The target was a GCN5-related N-acetyltransferase from Dietzia.

Target sequence: MAAMVLRVDSSRNRRARSEGAVDVTGESTLDTGAGGHTSDLLPGSCARDPAVTNTVGMRTRHVSTVIHRSPAEVYVVASDHTTLASWASGLATAEAAVDGDSLIVDSPMGRVTVRFVPKNDFGILDHEVTLPDGNTVYNPLRVVPHPDGAEVIMSVRQLTDDDDAFEHDAATVAADLNRLKGLLEADRPPLPSSAPGLALPADIRVAGPSDAASLGRLLHAFNTEFDCPTPSPAEAAGRFERLLGREDVLAVVARLTHGREAGTDVGFAFLTLRPTPYWDGPLAQLEDLYVRPDLRAAGVGTAMLDRSVSEARRRGCEEMLINVDADDLGARRFYERHGFSDVDPDTGSGMRCYLRGLRAVGGSPGEVRSPVSR

Starting binder sequence: MWELTKISAQYDMDDGVYVVAYFWTNPDTGKRGLSLEQYTPDEFRELKENDDEFRKYLTGREILDA

Structure prediction before any mutation:
Amino acid sequence: MAAMVLRVDSSRNRRARSEGAVDVTGESTLDTGAGGHTSDLLPGSCARDPAVTNTVGMRTRHVSTVIHRSPAEVYVVASDHTTLASWASGLATAEAAVDGDSLIVDSPMGRVTVRFVPKNDFGILDHEVTLPDGNTVYNPLRVVPHPDGAEVIMSVRQLTDDDDAFEHDAATVAADLNRLKGLLEADRPPLPSSAPGLALPADIRVAGPSDAASLGRLLHAFNTEFDCPTPSPAEAAGRFERLLGREDVLAVVARLTHGREAGTDVGFAFLTLRPTPYWDGPLAQLEDLYVRPDLRAAGVGTAMLDRSVSEARRRGCEEMLINVDADDLGARRFYERHGFSDVDPDTGSGMRCYLRGLRAVGGSPGEVRSPVSR
Amino acid sequence: MWELTKISAQYDMDDGVYVVAYFWTNPDTGKRGLSLEQYTPDEFRELKENDDEFRKYLTGREILDA
């Protein structure tokens, strides 16, 4: 079963969030790119001929990419001016200096000032670039909801009749948005043990049969928290002792490393590894992921998931599955943040898990179990 | 060794959580890294009030006052 047990209430659908197309260079969905110049339109560098009466050829192109993160996740990163040089190379070639509400940036046109609109909850990242001569350029940049996560849109305007410069600018913006996508979708770095708010209070290890008593207690605590039927700790421990000797299962356990409770096991993940004809290794199914409630904000769940993924890869797994109830929004957000998706990346269709009971009617009383009761 | 350089936060009204970005630099390799976390309002308040290192790197006056 998935990491959480769902209540019977259905949830309202506010918007779809998914891990759809993962390749920004993919031609199928979003890119309008062309070859080009820097990401910023350079104001005032192009004088128009006043004798030309047909100036209606000025174009705007909305260059966009879809990022498989929430709009808030994209905005919190994209609105951080200290990261501009890591992805917006057309605007910033080095670290920007902050001067009040403005950024001072070295550019090929000289030292420029950039002023973003105030931070907001509407996804607006519009900014003005002030050149050394005092002229300004306004660059619309927006983060909006998208069914597959968030869409980042920058408007590129043709300020002169130079079509090649316009195409170059549009292509530069497309490349910068692709770098932002890469930053947001990359695997997280290994966490240092001393990270503030991220300090991991536990060691994560692969469980063996000697951990069966701990896993039995943790499974019992997990089901008791959700008012689900459960084996006793001793019964579960007996089953884990047998299961953990098998090559087709995997478990990890979290143990506190300091404080009053150092040495206490406080969480576990349990996986099954099953054959597949689609590659030469197994398919991983994450069955349980549990952290003691008081430790859920401390990164233990993420660390156990990362360890499970690493071990599954070492064993030849190429995919990992998790079943999550549709109205468990917290679990859905957790797994989606870690790269799981409930849609087929090729078709965009939602994936369903269907269950059928196979127990004969009239069998032993109380033998029918639903996946929710696990 | 990765070094923390900044923490930024944004409240997500749709999910009712703070979305928090931790920005990392590895001075040995020059690489930059990103960690994304989500906290309930109660969890975020606890971090702001009781974790001096979190507060040291947390930016944004309105976030600090929230």

All structures and binding outcomes described here were predicted rather than measured.

## Mutant 1

Binder aspartate 65 was changed to arginine and alanine 66 to leucine, at loop positions lacking stable target contacts. Given these substitutions, binding was expected to diminish relative to the starting design. Arg65 only grazed target Asp121 and Leu66 found no partner, leaving the decline without a clear local explanation.

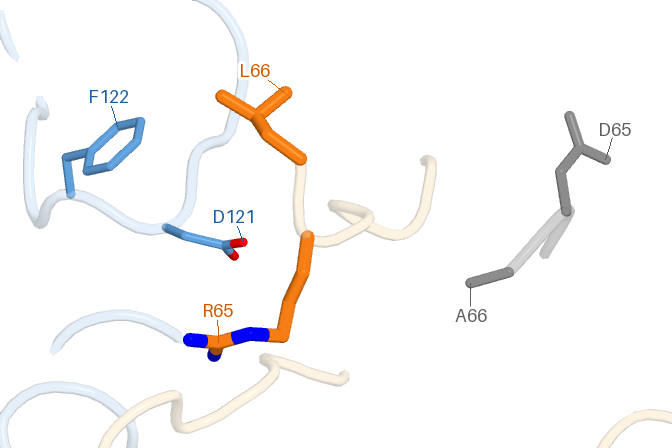
Aspartate 65 to arginine and alanine 66 to leucine, with old side chains gray, new ones orange, and target Asp121 and Phe122 blue. Here and below, any dashes link polar atoms that lie close in one sampled model; only those that persist from model to model count as bonds in the text.

## Mutant 2

Glutamine 38, which brushed target Glu73 and Arg333 from the binder's third strand, became valine. This made predicted binding weaker. Val38 kept only a marginal contact with Arg333 and the binder shifted, suggesting that these charged surroundings suited a polar side chain.

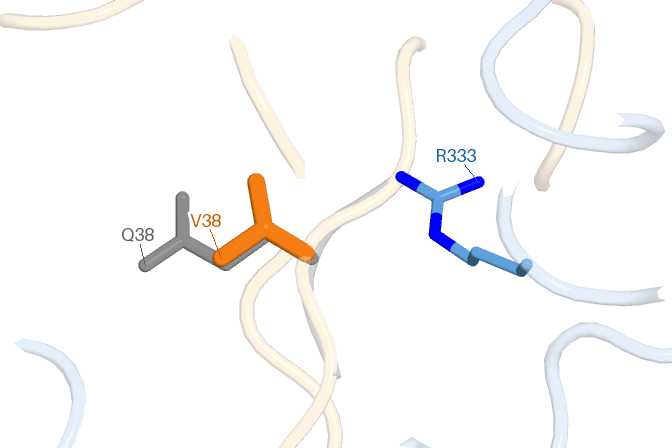
Glutamine 38 to valine, with target Arg333.

## Mutant 3

Third-strand glutamate 37, which formed a salt bridge with target Arg188 and lay against Leu198, became arginine, while isoleucine 63, an unengaged loop residue, became threonine. The predicted change in binding was a decrease. Arg37 retained the leucine contact but not the bridge, a plausible cost of charge reversal, although the substitutions were not separated here.

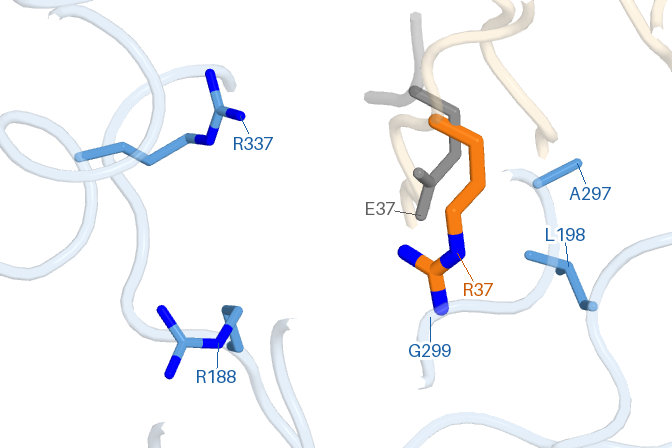
Glutamate 37 to arginine, with target Arg188, Leu198 and Arg337.

## Mutant 4

Isoleucine 63 to threonine was combined with alanine 66 to leucine, both at binder loop positions without lasting target contacts. Diminished binding was predicted. Thr63 hydrogen-bonded to target Asp121, but the binder moved and its Glu37 lost the bridge to target Arg188, possibly outweighing that gain.

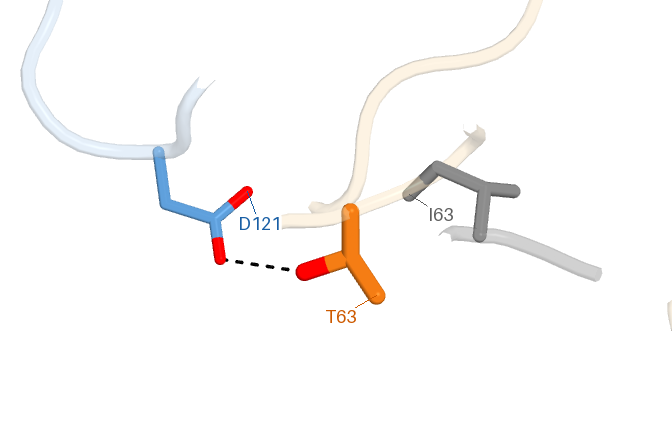
Isoleucine 63 to threonine, with target Asp121.

## Mutant 5

Second-strand tyrosine 22, resting on target Leu198, became phenylalanine, and third-strand leucine 36, against target Arg69 and Glu73, became arginine. The pair made predicted binding far weaker. The binder could not be placed reliably, so neither the missing hydroxyl nor the added charge could be singled out.

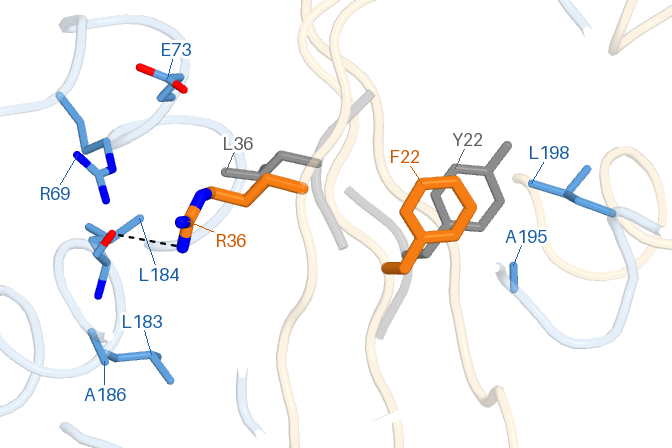
Tyrosine 22 to phenylalanine and leucine 36 to arginine, with target Arg69, Glu73 and Leu198.

## Mutant 6

In the binder's first strand, leucine 4, against target Pro196, became histidine, and serine 8, hydrogen-bonded to target Asp80, became aspartate. The computed effect was a decrease in binding. His4 lost the proline contact, while Asp8 met target Val76 and formed a salt bridge with Lys119 but lay close to Asp80. Lost packing and like-charge repulsion may both have contributed.

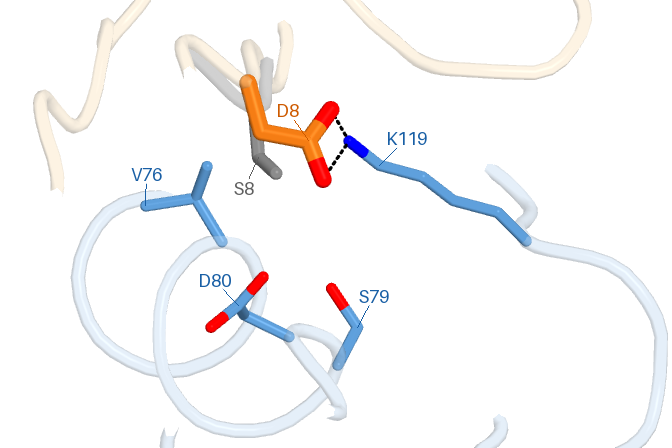
Serine 8 to aspartate, with target Val76, Asp80 and Lys119.

## Mutant 7

Glutamate 43, which grazed target Ala297 from the binder's first helix, became tyrosine. Given this substitution, binding was expected to improve, and the mutant replaced the starting design as the running best. Tyr43 hydrogen-bonded to the backbone of target Gly197 and lay against Ala298. Its ring and hydroxyl probably suited these small loop residues, which offer accessible backbone but no positive charge for a glutamate.

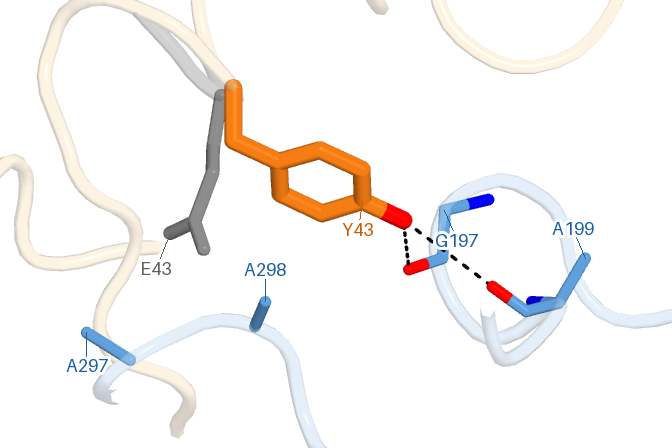
Glutamate 43 to tyrosine, with target Gly197, Ala297 and Ala298.

## Mutant 8

With Tyr43 carried forward, binder aspartate 15, a loop residue salt-bridged to target Arg333, became arginine. This made modelled binding weaker than in the running best. Arg15 merely brushed target Ser70 and the binder shifted, probably because a complementary charge pair had been removed.

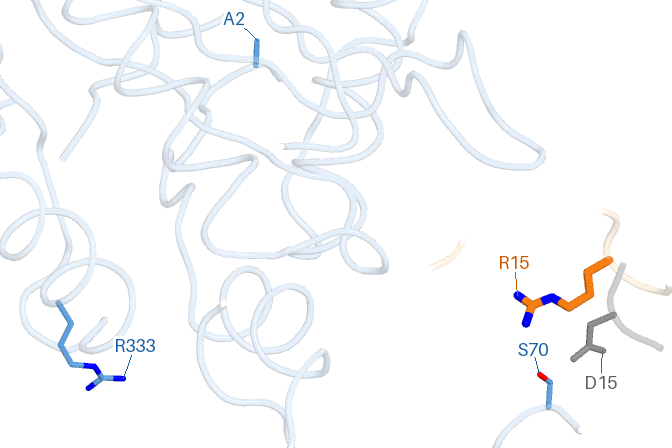
Aspartate 15 to arginine, with target Ser70 and Arg333.

## Mutant 9

Second-strand tryptophan 24, which covered target Pro189, Leu191, Pro192 and Ala195, became phenylalanine. The prediction was a decrease in binding. Phe24 reached only Leu191 and Pro192, suggesting that the smaller ring could not span this nonpolar loop.

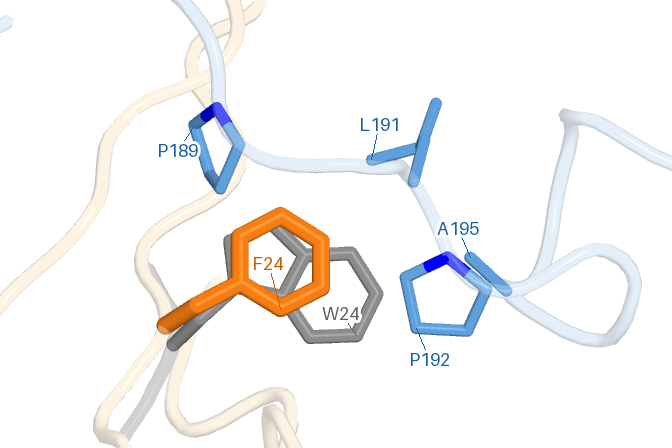
Tryptophan 24 to phenylalanine, with target Pro189, Leu191, Pro192 and Ala195.

## Mutant 10

Tryptophan 2, a binder loop residue lying against target Pro189 and Pro190, became asparagine. Binding was expected to diminish. Asn2 made no persistent contact and the binder moved, consistent with the prolines favoring a broad aromatic face over a small amide.

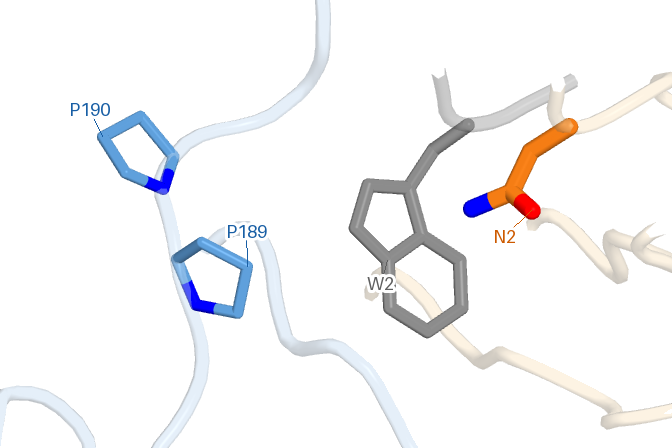
Tryptophan 2 to asparagine, with target Pro189 and Pro190.

## Mutant 11

First-strand aspartate 12, against target Ala72, became valine, and second-helix phenylalanine 54, against target Pro196, became glutamine. Together they made predicted binding much weaker. Val12 preserved its contact, whereas Gln54 only skimmed target Pro196, Gly197 and Leu198, and the first strand lost hydrogen bonds to target Lys119 and Asp121. Removing the ring was a plausible cause, though not an isolated one.

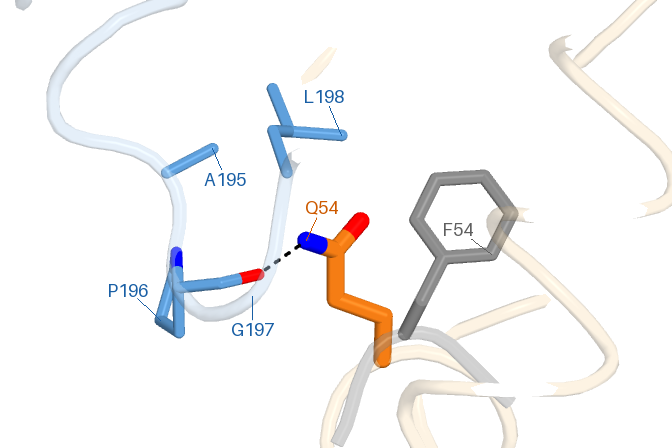
Phenylalanine 54 to glutamine, with target Pro196, Gly197 and Leu198.

## Mutant 12

Binder serine 8, which grazed target Val76 in the running best, became threonine, and phenylalanine 54, against target Pro196, became tryptophan. The computed change in binding was a large decrease. Thr8 remained marginal and Trp54 scarcely reached the proline, perhaps because the larger ring fitted poorly.

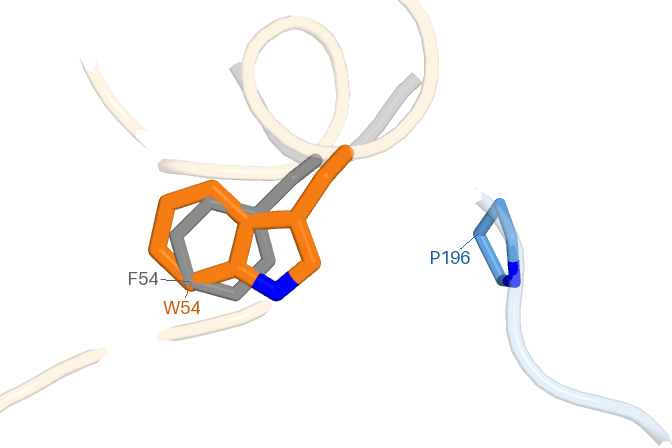
Phenylalanine 54 to tryptophan, with target Pro196.

## Mutant 13

Serine 8 to threonine, at the first-strand position skimming target Val76, was next tested alone. Diminished binding was predicted. Thr8 lightly touched target Val76 and Asp80, while binder Lys6 lost its packing against Asp80, possibly disturbed by the branched neighbor. The steeper decline of mutant 12 implied that Trp54 had carried an additional cost.

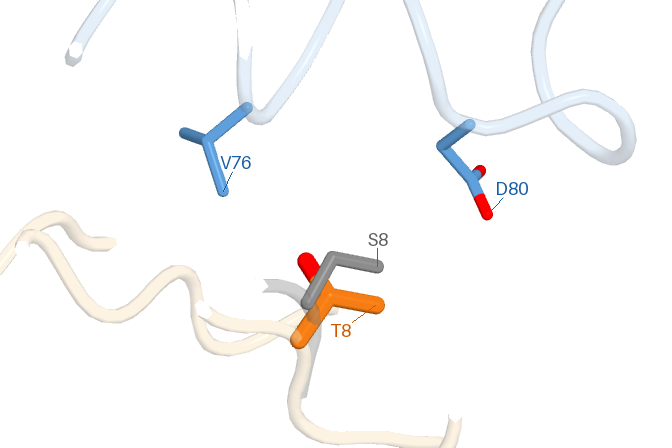
Serine 8 to threonine, with target Val76 and Asp80.

## Mutant 14

In the binder's second strand, glycine 16, which had no stable partner, became tyrosine, and valine 17, which brushed target Ala297, became serine. These substitutions made predicted binding essentially no different. Neither new residue engaged the target consistently, suggesting that both positions were peripheral.

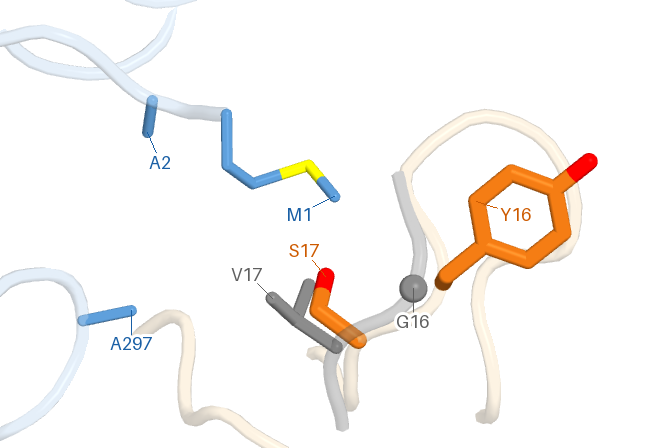
Glycine 16 to tyrosine and valine 17 to serine, with target Met1, Ala2 and Ala297.

## Mutant 15

First-strand leucine 4, resting on target Pro196, became glutamine. The modelled result was a large decrease in binding. Gln4 still met the proline, but the binder shifted, its Trp2 and Trp24 left target Pro189, and its Asp15 lost the bridge to target Arg333. As with histidine in mutant 6, a polar replacement may have seated the strand less well than leucine.

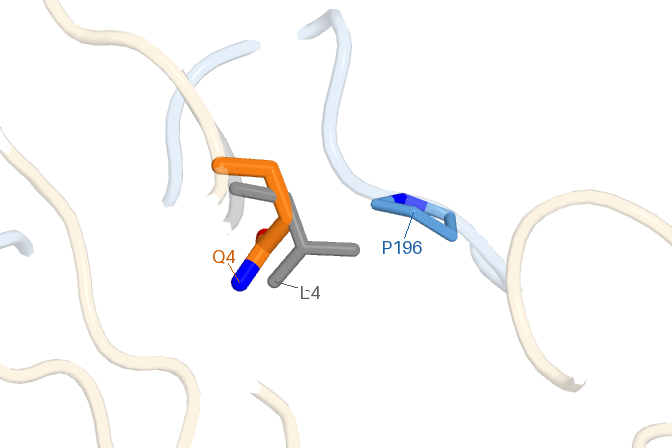
Leucine 4 to glutamine, with target Pro196.

## Mutant 16

First-strand serine 8, grazing target Val76, became arginine, and third-strand glutamine 38, now against target Arg337, became aspartate. Given both substitutions, binding was expected to improve, and this mutant became the running best. Arg8 formed a salt bridge with target Asp80, while Asp38 formed one with target Arg337 and hydrogen-bonded to the backbone of target Met1. Charge complementarity probably helped, although neither substitution could be credited alone.

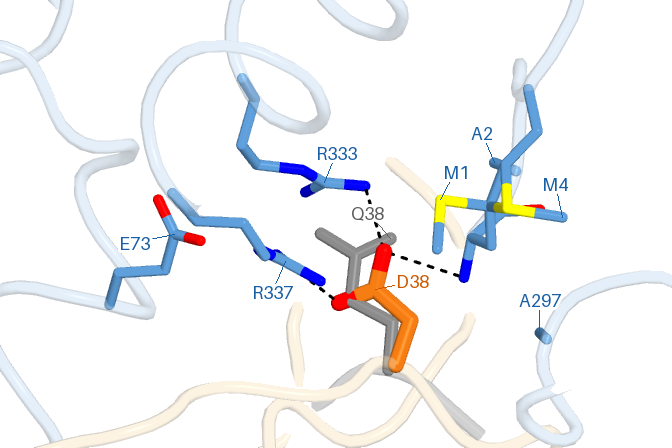
Glutamine 38 to aspartate, with target Met1, Glu73 and Arg337.

## Mutant 17

In the new running best, binder glutamate 37 was changed to arginine. The glutamate had paired with target Arg188, hydrogen-bonded to Thr302 and lain against Leu198. The substitution made predicted binding far weaker. Arg37 kept only the leucine contact, and the binder shifted, bringing its Asp38 near the like charge of target Glu73. Tested alone, the reversal supported the inference that target Arg188 favored an acidic partner.

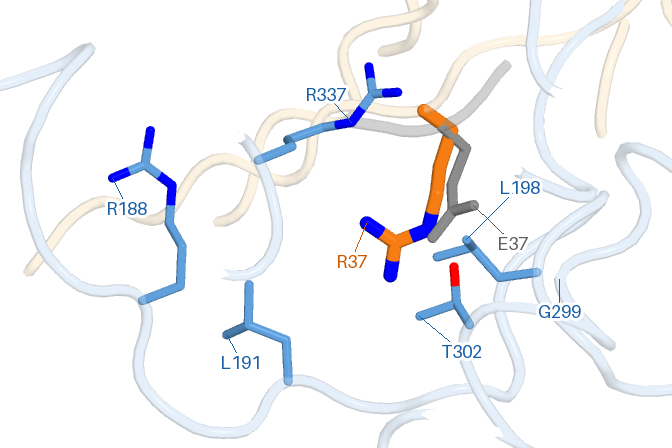
Glutamate 37 to arginine, with target Arg188, Leu198 and Thr302.

## The final design

The best design overall was mutant 16, which combined serine 8 to arginine, glutamine 38 to aspartate and glutamate 43 to tyrosine. It had a confidently modelled interface and was predicted to bind far better than the starting design.

Final binder sequence: MWELTKIRAQYDMDDGVYVVAYFWTNPDTGKRGLSLEDYTPDYFRELKENDDEFRKYLTGREILDA

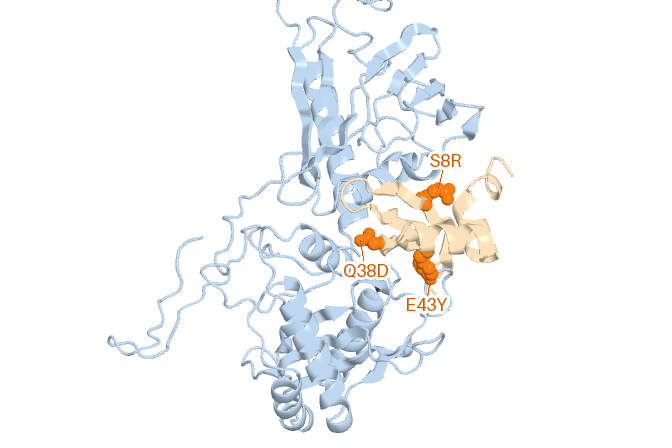
The final complex, with the target pale blue, the binder pale orange, and side chains differing from the start as orange spheres.

The predictions favored a binder that covered the target's proline-rich loop with well-fitted hydrophobic side chains: Trp2 and Trp24 around target Pro189, and Leu4 and Phe54 on target Pro196. Nearby, they favored tyrosine at binder position 43, offering both a ring for packing and a hydroxyl for the target backbone. Elsewhere they favored complementary charges, with binder Glu37 facing target Arg188 and, as a jointly tested pair, binder Arg8 and Asp38 facing target Asp80 and Arg337.

The predictions argued against polar replacements along the proline-rich loop, a smaller ring at binder position 24, probably a larger one at 54, and arginine in place of the acids at 15 and 37. Substitutions in the binder's C-terminal loop brought no predicted benefit.